# Side-chain preferences of a minibinder against a halobacterial PLD phosphodiesterase domain-containing protein

A tyrosine projects from a helix at the centre of the binding site, between a hydrophobic patch and a loop bearing arginines. It belongs to the target, a PLD phosphodiesterase domain-containing protein from Halobacteria, which an 86-residue minibinder meets with two helices. All structures and binding effects described here are computed rather than measured.

Target sequence: MKCSTENSHQVVRRMGRAFSLTSESLGYFLGYTLVHADKVAFVSPWVSDVSLRLPVTDSVENRHPSLVEAVTQLDTVVTFVIQTGQEHNASVCEQLPDTVTVLEVDDLHAKVVVCDEFAYVGSANITHGGLSLNRELCNVVENEYRDVDTYLETELDITLDST

Starting binder: MVTIKELKEKIIDVVFDVGERWVRKGKVDNAETLAKALNALMEAERLYFERYEGESDDEEVSEEEAEEVLEELEEALDEELEELLQ

In silico complex, binder last:
């Protein structure tokens, strides 16, 4: 047999497997991470005060709180990473409690919601359009770093200040 | 009597109650199980809303029908999510 395996070069798969969410299921992912994670970062060029689907909890009175209501009432450590200089974001940022960190960055196009265990990665901003109106691709992956800050630094070159 | 609007709110409540029980049984530790579970919750909500798609939110159903629908939903969704946890 003279056939060699030189044609064994295969399509390189990305590490970690991605599993699809419907864009409507993204609201459940947001609710899940806010209730069950210790720490969550929302990376989105644009953010609105969207309605979430939240598991029942003693800390939040209704099942469809707004994003601002949820982060205000829950003990979860939350950071928003948003595109700098966007007036769209001003309304939400002004409503957030002081305990929530907001970082504005330049040239942000990523859409990521990450906790220690999981990350959403996709096309949808955390806006009404992204969660319900537009055609979007939404995936969940495992956070291989098992750490929010490490994920942001390694994958996106974003460093959160500890102050 | 129960309005369609009230029934839809109760459907959402059942979906959340089942989801919470499923989460409390064990911490989800892989993306496949999480994605399948979240999609199952949303699909159940969608399917049960579709049953009333041609009716206005002000129309009514009997309390017996509402209770049967909610029990059916809870049992079916519990079984589906239980298989995901194995």
């Amino acid at each position: 047999m003279k056939c060699s395996t030189e044609n064994s070069h295969q399509v390189v798969r990305r590490m970690g497997r991605a599993f699809s969410l419907t864009s409507e299921s993204l609201g459940y992912f947001l609710g899940y991470t806010l209730v069950h994670a210790d720490k969550v970062a929302f990376v989105s060029p644009w953010v609105s005060d969207v309605s979430l689907r939240l598991p029942v909890t003693d800390s939040v009175e209704n099942r469809h709180p707004s994003l601002v209501e949820a982060v205000t009432q829950l003990d979860t450590v939350v950071t928003f990473v948003i595109q700098t200089g966007q007036e769209h974001n001003a309304s939400v940022c002004e409503q957030l409690p002081d305990t929530v960190t907001v970082l504005e960055v330049d040239d942000l196009h990523a859409k990521v919601v990450v906790c220690d265990e999981f990350a959403y990665v996709g096309s949808a901003n955390i806006t009404h359009g992204g969660l319900s109106l537009n055609r979007e691709l939404c995936n969940v992956v495992e956070n291989e770093y098992r750490d929010v800050d490490t994920y942001l630094e390694t994958e996106l070159d974003i460093t959160l200040d500890s102050t | 009597m129960v309005t369609i609007k009230e029934l839809k709110e109760k459907i959402i409540d059942v979906v959340f109650d089942v989801g919470e029980r499923w989460v409390r049984k064990g911490k989800v530790d892989n993306a496949e199980t999480l994605a399948k579970a979240l999609n199952a919750l949303m699909e159940a909500e969608r399917l049960y809303f579709e049953r009333y798609e041609g009716e206005s939110d002000d129309e009514e159903v009997s309390e017996e029908e509402a209770e049967e629908v909610l029990e059916e939903l809870e049992e079916a969704l519990d079984e589906e999510l239980e298989e995901l946890l194995q």

That tyrosine is target Y28. Binder helix 1 runs along the loop containing target R53 and R63, while helix 2 covers the patch around target F19, F29 and F118. Each step edits the current lead, the best design so far, and is compared with it.

## 1. M42→A

Binder M42, on helix 2, rests against target E24, S25, Y28 and R53. Computed against the starting design, M42→A is positive for binding and is carried forward. Alanine gives up R53 but still meets the target helix, suggesting that a small side chain suits this close approach.

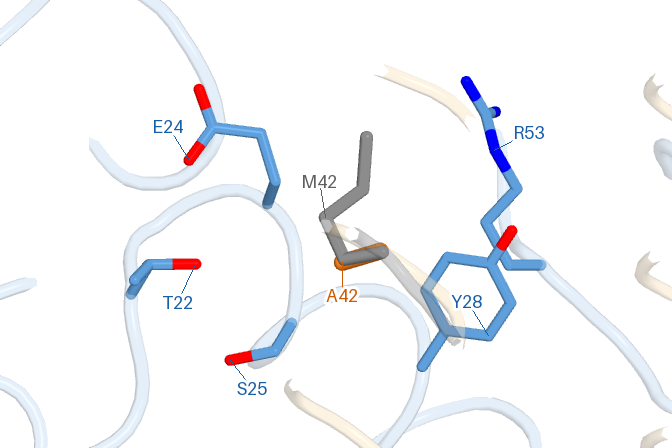
M42→A beside target E24, S25, Y28 and R53, with the old side chain gray, the new one orange and target residues blue. Each close-up shows one of several predicted models, with close polar atoms joined by dashes; some don't hold up in repeat predictions, and the text doesn't count them.

## 2. F16→L

On helix 1, binder F16 touches target Y28, R53, R63 and H64. F16→L gives a better predicted binder, which becomes the current lead. Leucine trades H64 for target L54 and P55 and makes a backbone hydrogen bond with R63. Its compact branch may fit the loop better than a flat ring.

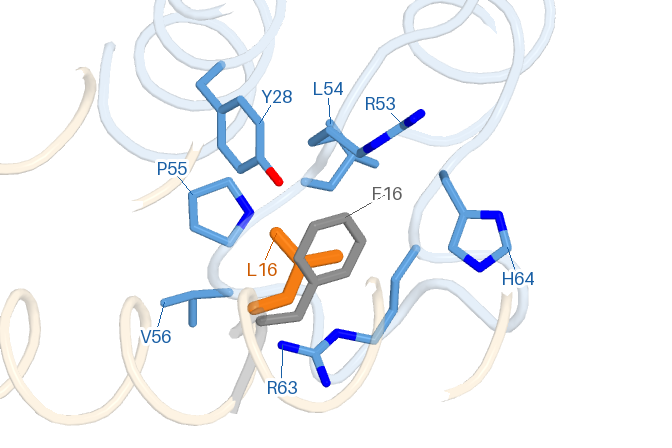
F16→L with target Y28, R53, L54, P55 and R63.

## 3. L41→F

Binder L41, on helix 2, lies against target Y28. The L41→F mutant is classed as affinity-enhancing in the prediction and is retained. Y28 remains its partner, and an aromatic ring plausibly covers the tyrosine more fully, although helix 1 contacts also shift.

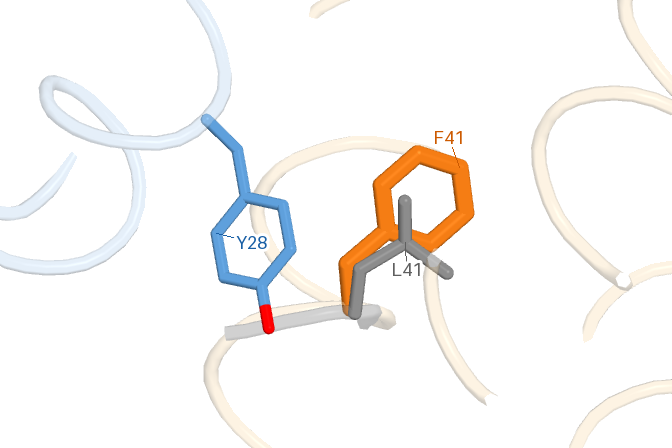
L41→F beside target Y28.

## 4. L16→Y

Binder L16 now nestles among target Y28, R53, L54 and P55. Computed against the current lead, L16→Y is strongly negative for binding. Tyrosine hydrogen-bonds to the backbone of target L52 and touches R53 and R63, but leaves Y28, L54 and P55. Like phenylalanine, it is probably too bulky to seat well.

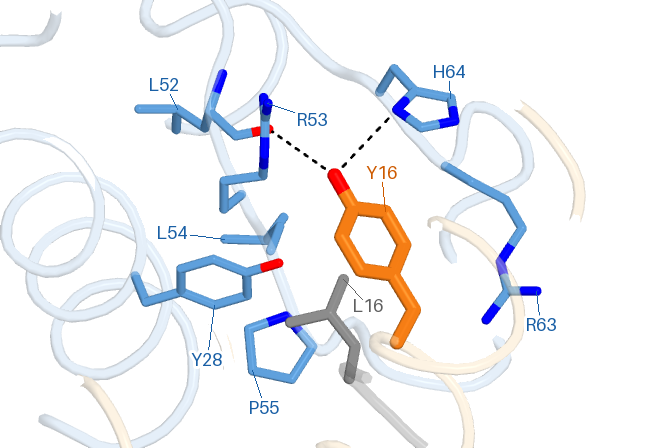
L16→Y among target Y28, L52, R53, L54 and R63.

## 5. E45→M

Binder E45, on helix 2, forms a salt bridge with target R53 and both touches and hydrogen-bonds to Y28. E45→M yields a far worse predicted binder. Methionine still leans on Y28 but makes neither polar interaction, suggesting that packing cannot replace the carboxylate.

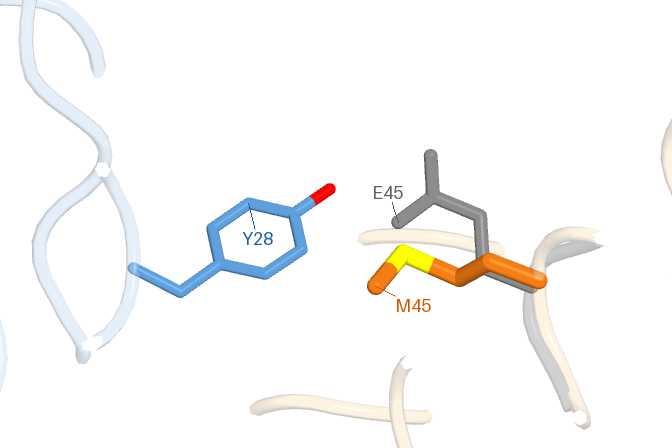
E45→M beside target Y28, with the old binder laid onto the new pose.

## 6. E20→N + A42→G + E45→D

Binder E20, on helix 1, hydrogen-bonds to target H36 and touches P55; binder A42 meets the target helix, and binder E45 links target Y28 and R53. The triple mutant is predicted to be sharply affinity-reducing. N20 loses the H36 bond, G42 scarcely reaches the helix, and D45 keeps its polar links without packing against Y28. Thinner packing may be responsible, but no single edit can be blamed.

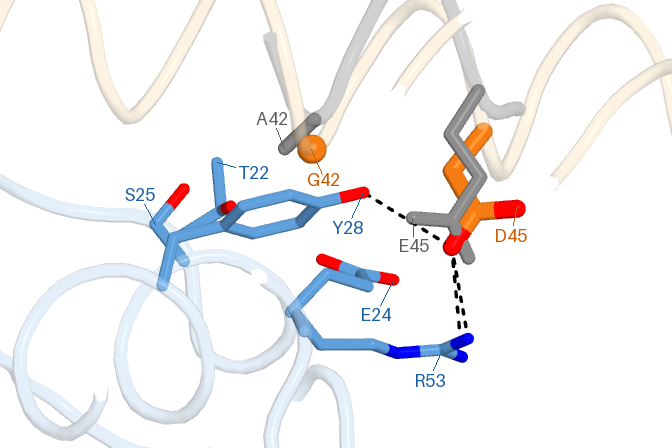
A42→G + E45→D with target E24, S25, Y28 and R53.

## 7. N30→W

N30, in a binder loop, only grazes target F118 and E142. Relative to the current lead, N30→W is computed to be strongly negative for binding. Tryptophan settles against target E117 and F118, while binder A31 loses target F19 and V141. The large ring may dislodge its neighbour.

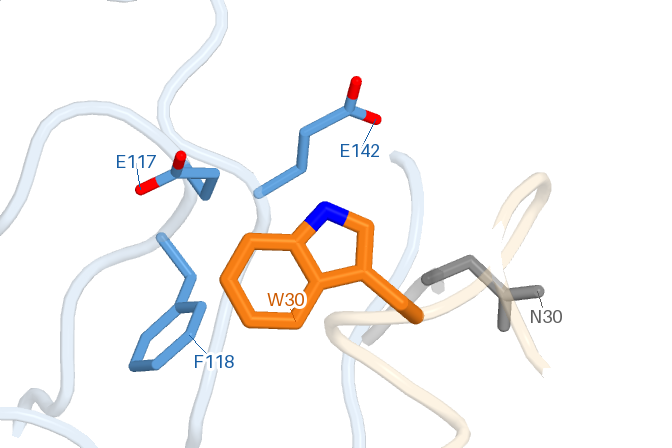
N30→W near target E117, F118 and E142.

## 8. D13→A + L38→D + F41→V

Binder D13, on helix 1, pairs with target R63 and hydrogen-bonds to H64. On helix 2, binder L38 contacts target L21, Y28 and F29, and binder F41 also meets Y28. Together the edits make a much worse predicted binder. The pose changes, with D38 hydrogen-bonding to target N125, T127 and the G130 backbone, and A13 and V41 largely disengaged. Charge in the hydrophobic patch is a plausible cause, though it is not tested alone.

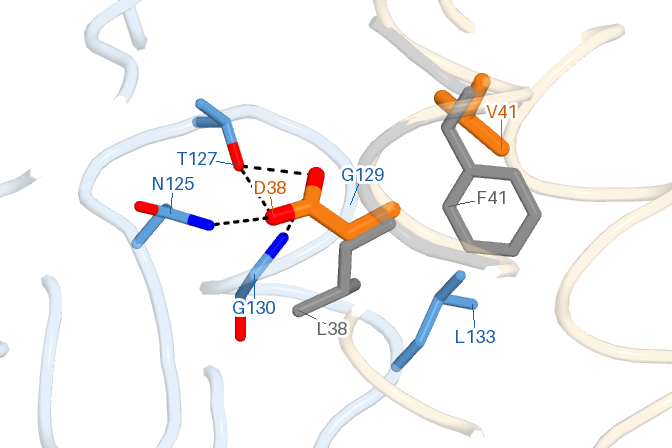
L38→D + F41→V with target N125, T127, G129, G130 and L133, the old binder laid onto the new pose.

## 9. L34→D

Binder L34, on helix 2, sits among target F29, Y32 and F118. Modelling classes L34→D as severely affinity-reducing. Aspartate retains only a glancing contact with Y32, presumably because these rings offer a charged group little in exchange for its surrounding water.

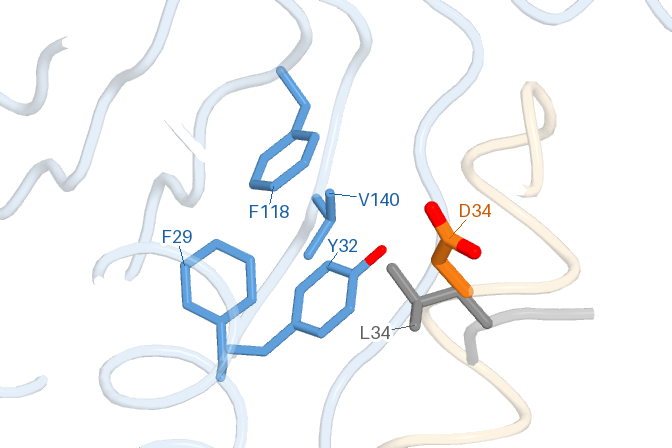
L34→D among target F29, Y32, F118 and V140.

## 10. I12→H

On helix 1, binder I12 presses against target R53 and H64. Computed against the current lead, I12→H is markedly negative for binding. Histidine hardly engages either residue, and binder D13 loses its salt bridge to target R63. A polar ring seems a poor substitute for branched hydrocarbon.

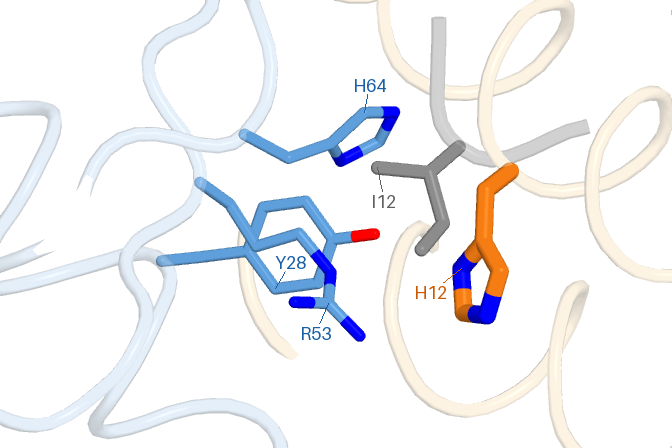
I12→H with target Y28, R53 and H64.

## 11. E45→Y

This step returns to binder E45, the partner of target Y28 and R53. E45→Y produces a far worse predicted binder. Tyrosine lies against R53, but the salt bridge and Y28 hydrogen bond vanish, again pointing to a need for the acidic group.

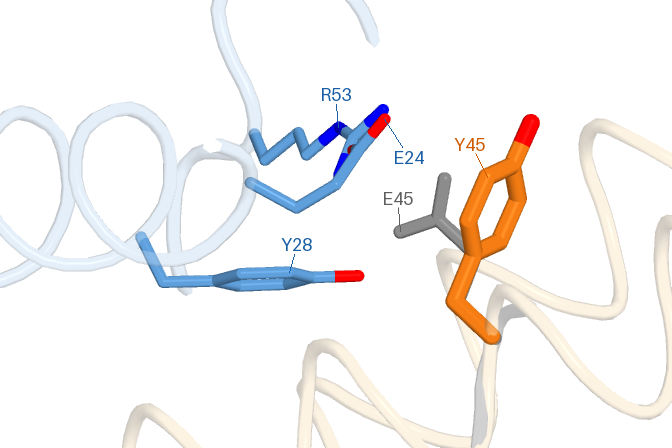
E45→Y beside target E24, Y28 and R53.

## 12. A42→S

Binder A42 fits against target E24, S25 and Y28. The A42→S mutant is predicted to be roughly affinity-neutral, so alanine stays. Serine preserves these contacts and hydrogen-bonds to S25, a gain that may only repay the cost of burying its hydroxyl.

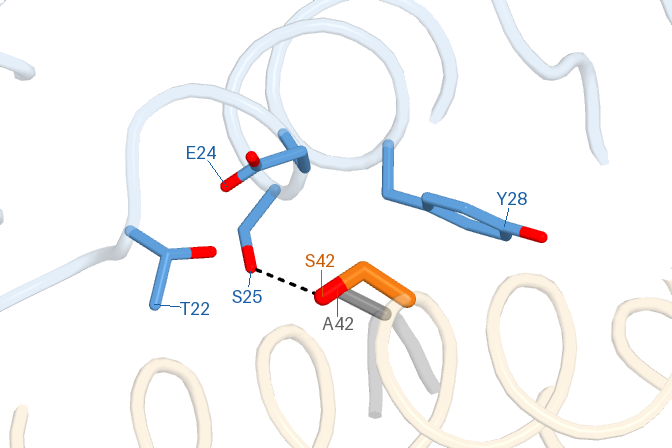
A42→S with target T22, E24, S25 and Y28.

## 13. V23→L

Binder V23, on helix 1, touches target Y32. Computed against the current lead, V23→L is essentially flat for binding and is not kept. Leucine meets the same ring, and its added length apparently finds nothing useful.

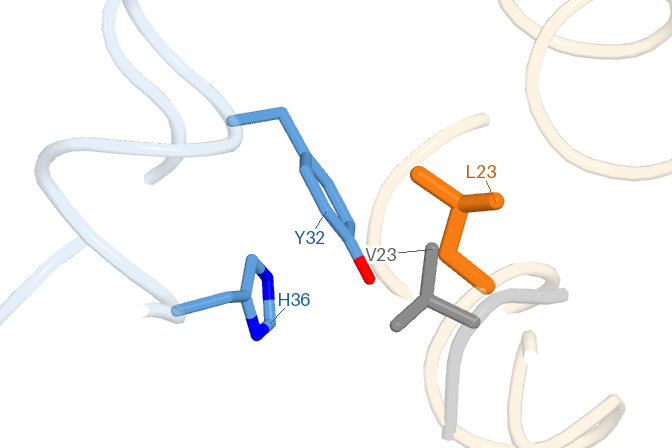
V23→L near target Y32 and H36.

## 14. N30→L

Binder N30 lies at the fringe of target F118 and E142. N30→L brings little change in predicted binding, and asparagine remains. Leucine is equally peripheral and, unlike tryptophan, leaves the contacts of binder A31 intact, which may explain the tolerance.

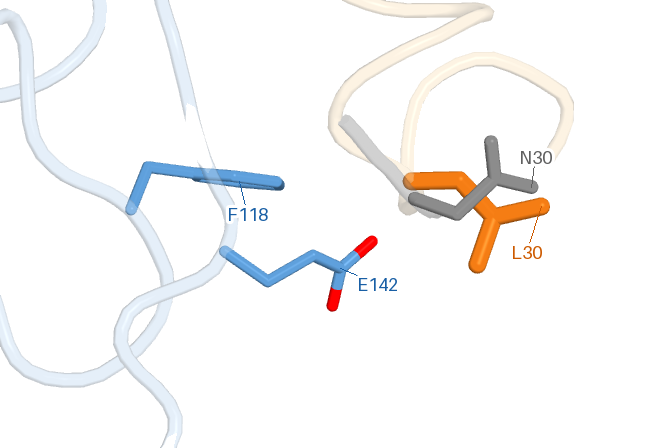
N30→L near target F118 and E142.

## 15. I12→Q

Binder I12 spans target R53 and H64. The prediction classes I12→Q as affinity-reducing. Glutamine holds H64 but releases R53, consistent with this position preferring a nonpolar surface to lay against the arginine.

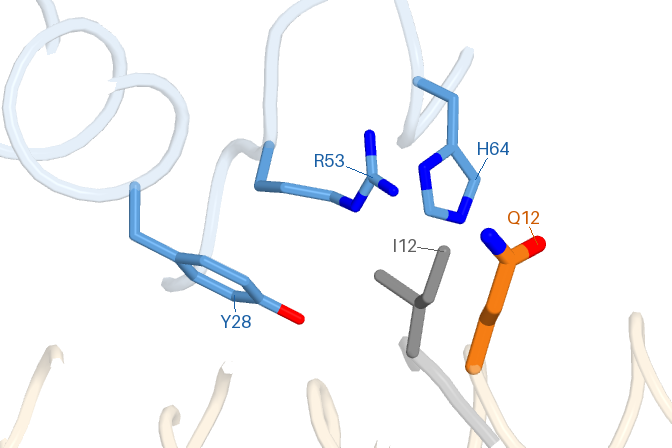
I12→Q with target Y28, R53 and H64.

## 16. D13→A + E20→D + D29→N

Binder D13 bonds with target R63 and H64, binder E20 contacts target H36 and P55, and binder loop residue D29 skims target F118. Computed against the current lead, the combination is positive for binding and is adopted. A13 only brushes R63, D20 moves to target V56, and N29 stays marginal, while binder L16 exchanges target P55 for R63. These contacts do not explain the gain, and no edit can be credited individually.

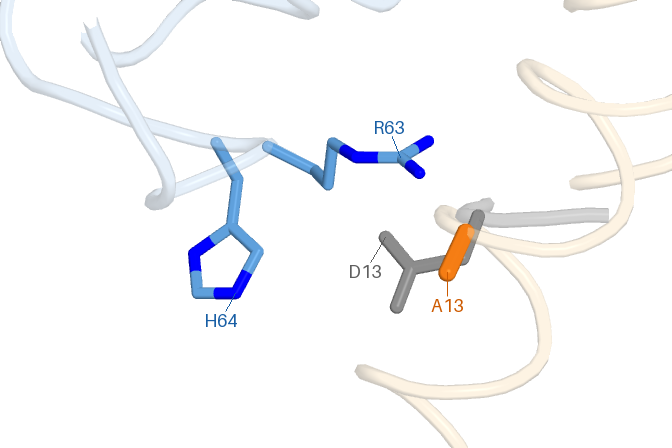
D13→A beside target R63 and H64.

## 17. E45→L

In the new lead, binder E45 still hydrogen-bonds to target Y28 and pairs with R53. E45→L makes a far worse predicted binder. The variant cannot be placed reliably on the target, so its contacts are unknown, although leucine could supply neither polar interaction.

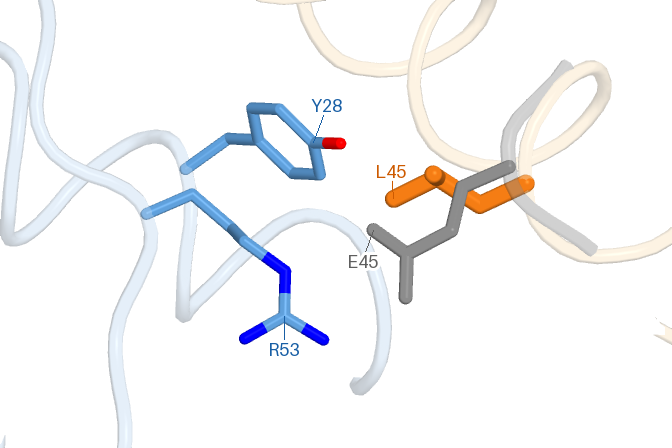
E45→L with target Y28 and R53, the variant laid onto the earlier design's pose.

## The final design and what the target favors

The best design overall comes from step 16 and carries D13→A + F16→L + E20→D + D29→N + L41→F + M42→A. It is predicted to bind far better than the start, and its interface is modelled with confidence.

Final binder: MVTIKELKEKIIAVVLDVGDRWVRKGKVNNAETLAKALNAFAEAERLYFERYEGESDDEEVSEEEAEEVLEELEEALDEELEELLQ

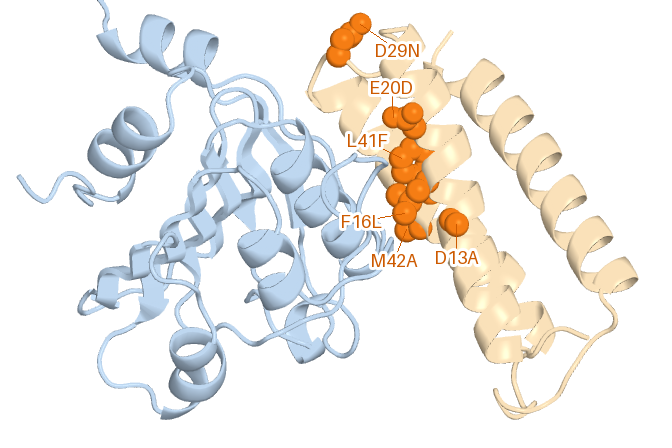
The final complex, with the target pale blue, the binder pale orange and side chains that differ from the start as orange spheres.

On binder helix 2, the predictions favor a hydrophobic face, with L34 and L38 against the target's aromatic patch and phenylalanine at 41 against target Y28. Position 42 suits a small residue, alanine or serine, and 45 suits glutamate, which links target Y28 and R53. Binder A31, A35 and the hydrogen-bonding N39 also line this face, but are never varied.

On helix 1, the predictions favor branched aliphatic residues, isoleucine at 12 and leucine at 16. Binder D17 keeps a salt bridge to target R63, whereas the one from D13 is dispensable in at least one combination. Binder positions 23 and 30 accept leucine without benefit. The choices to avoid are aromatic rings at 16, polar residues at 12, tryptophan at 30, aspartate at 34 and probably 38, and uncharged replacements at 45.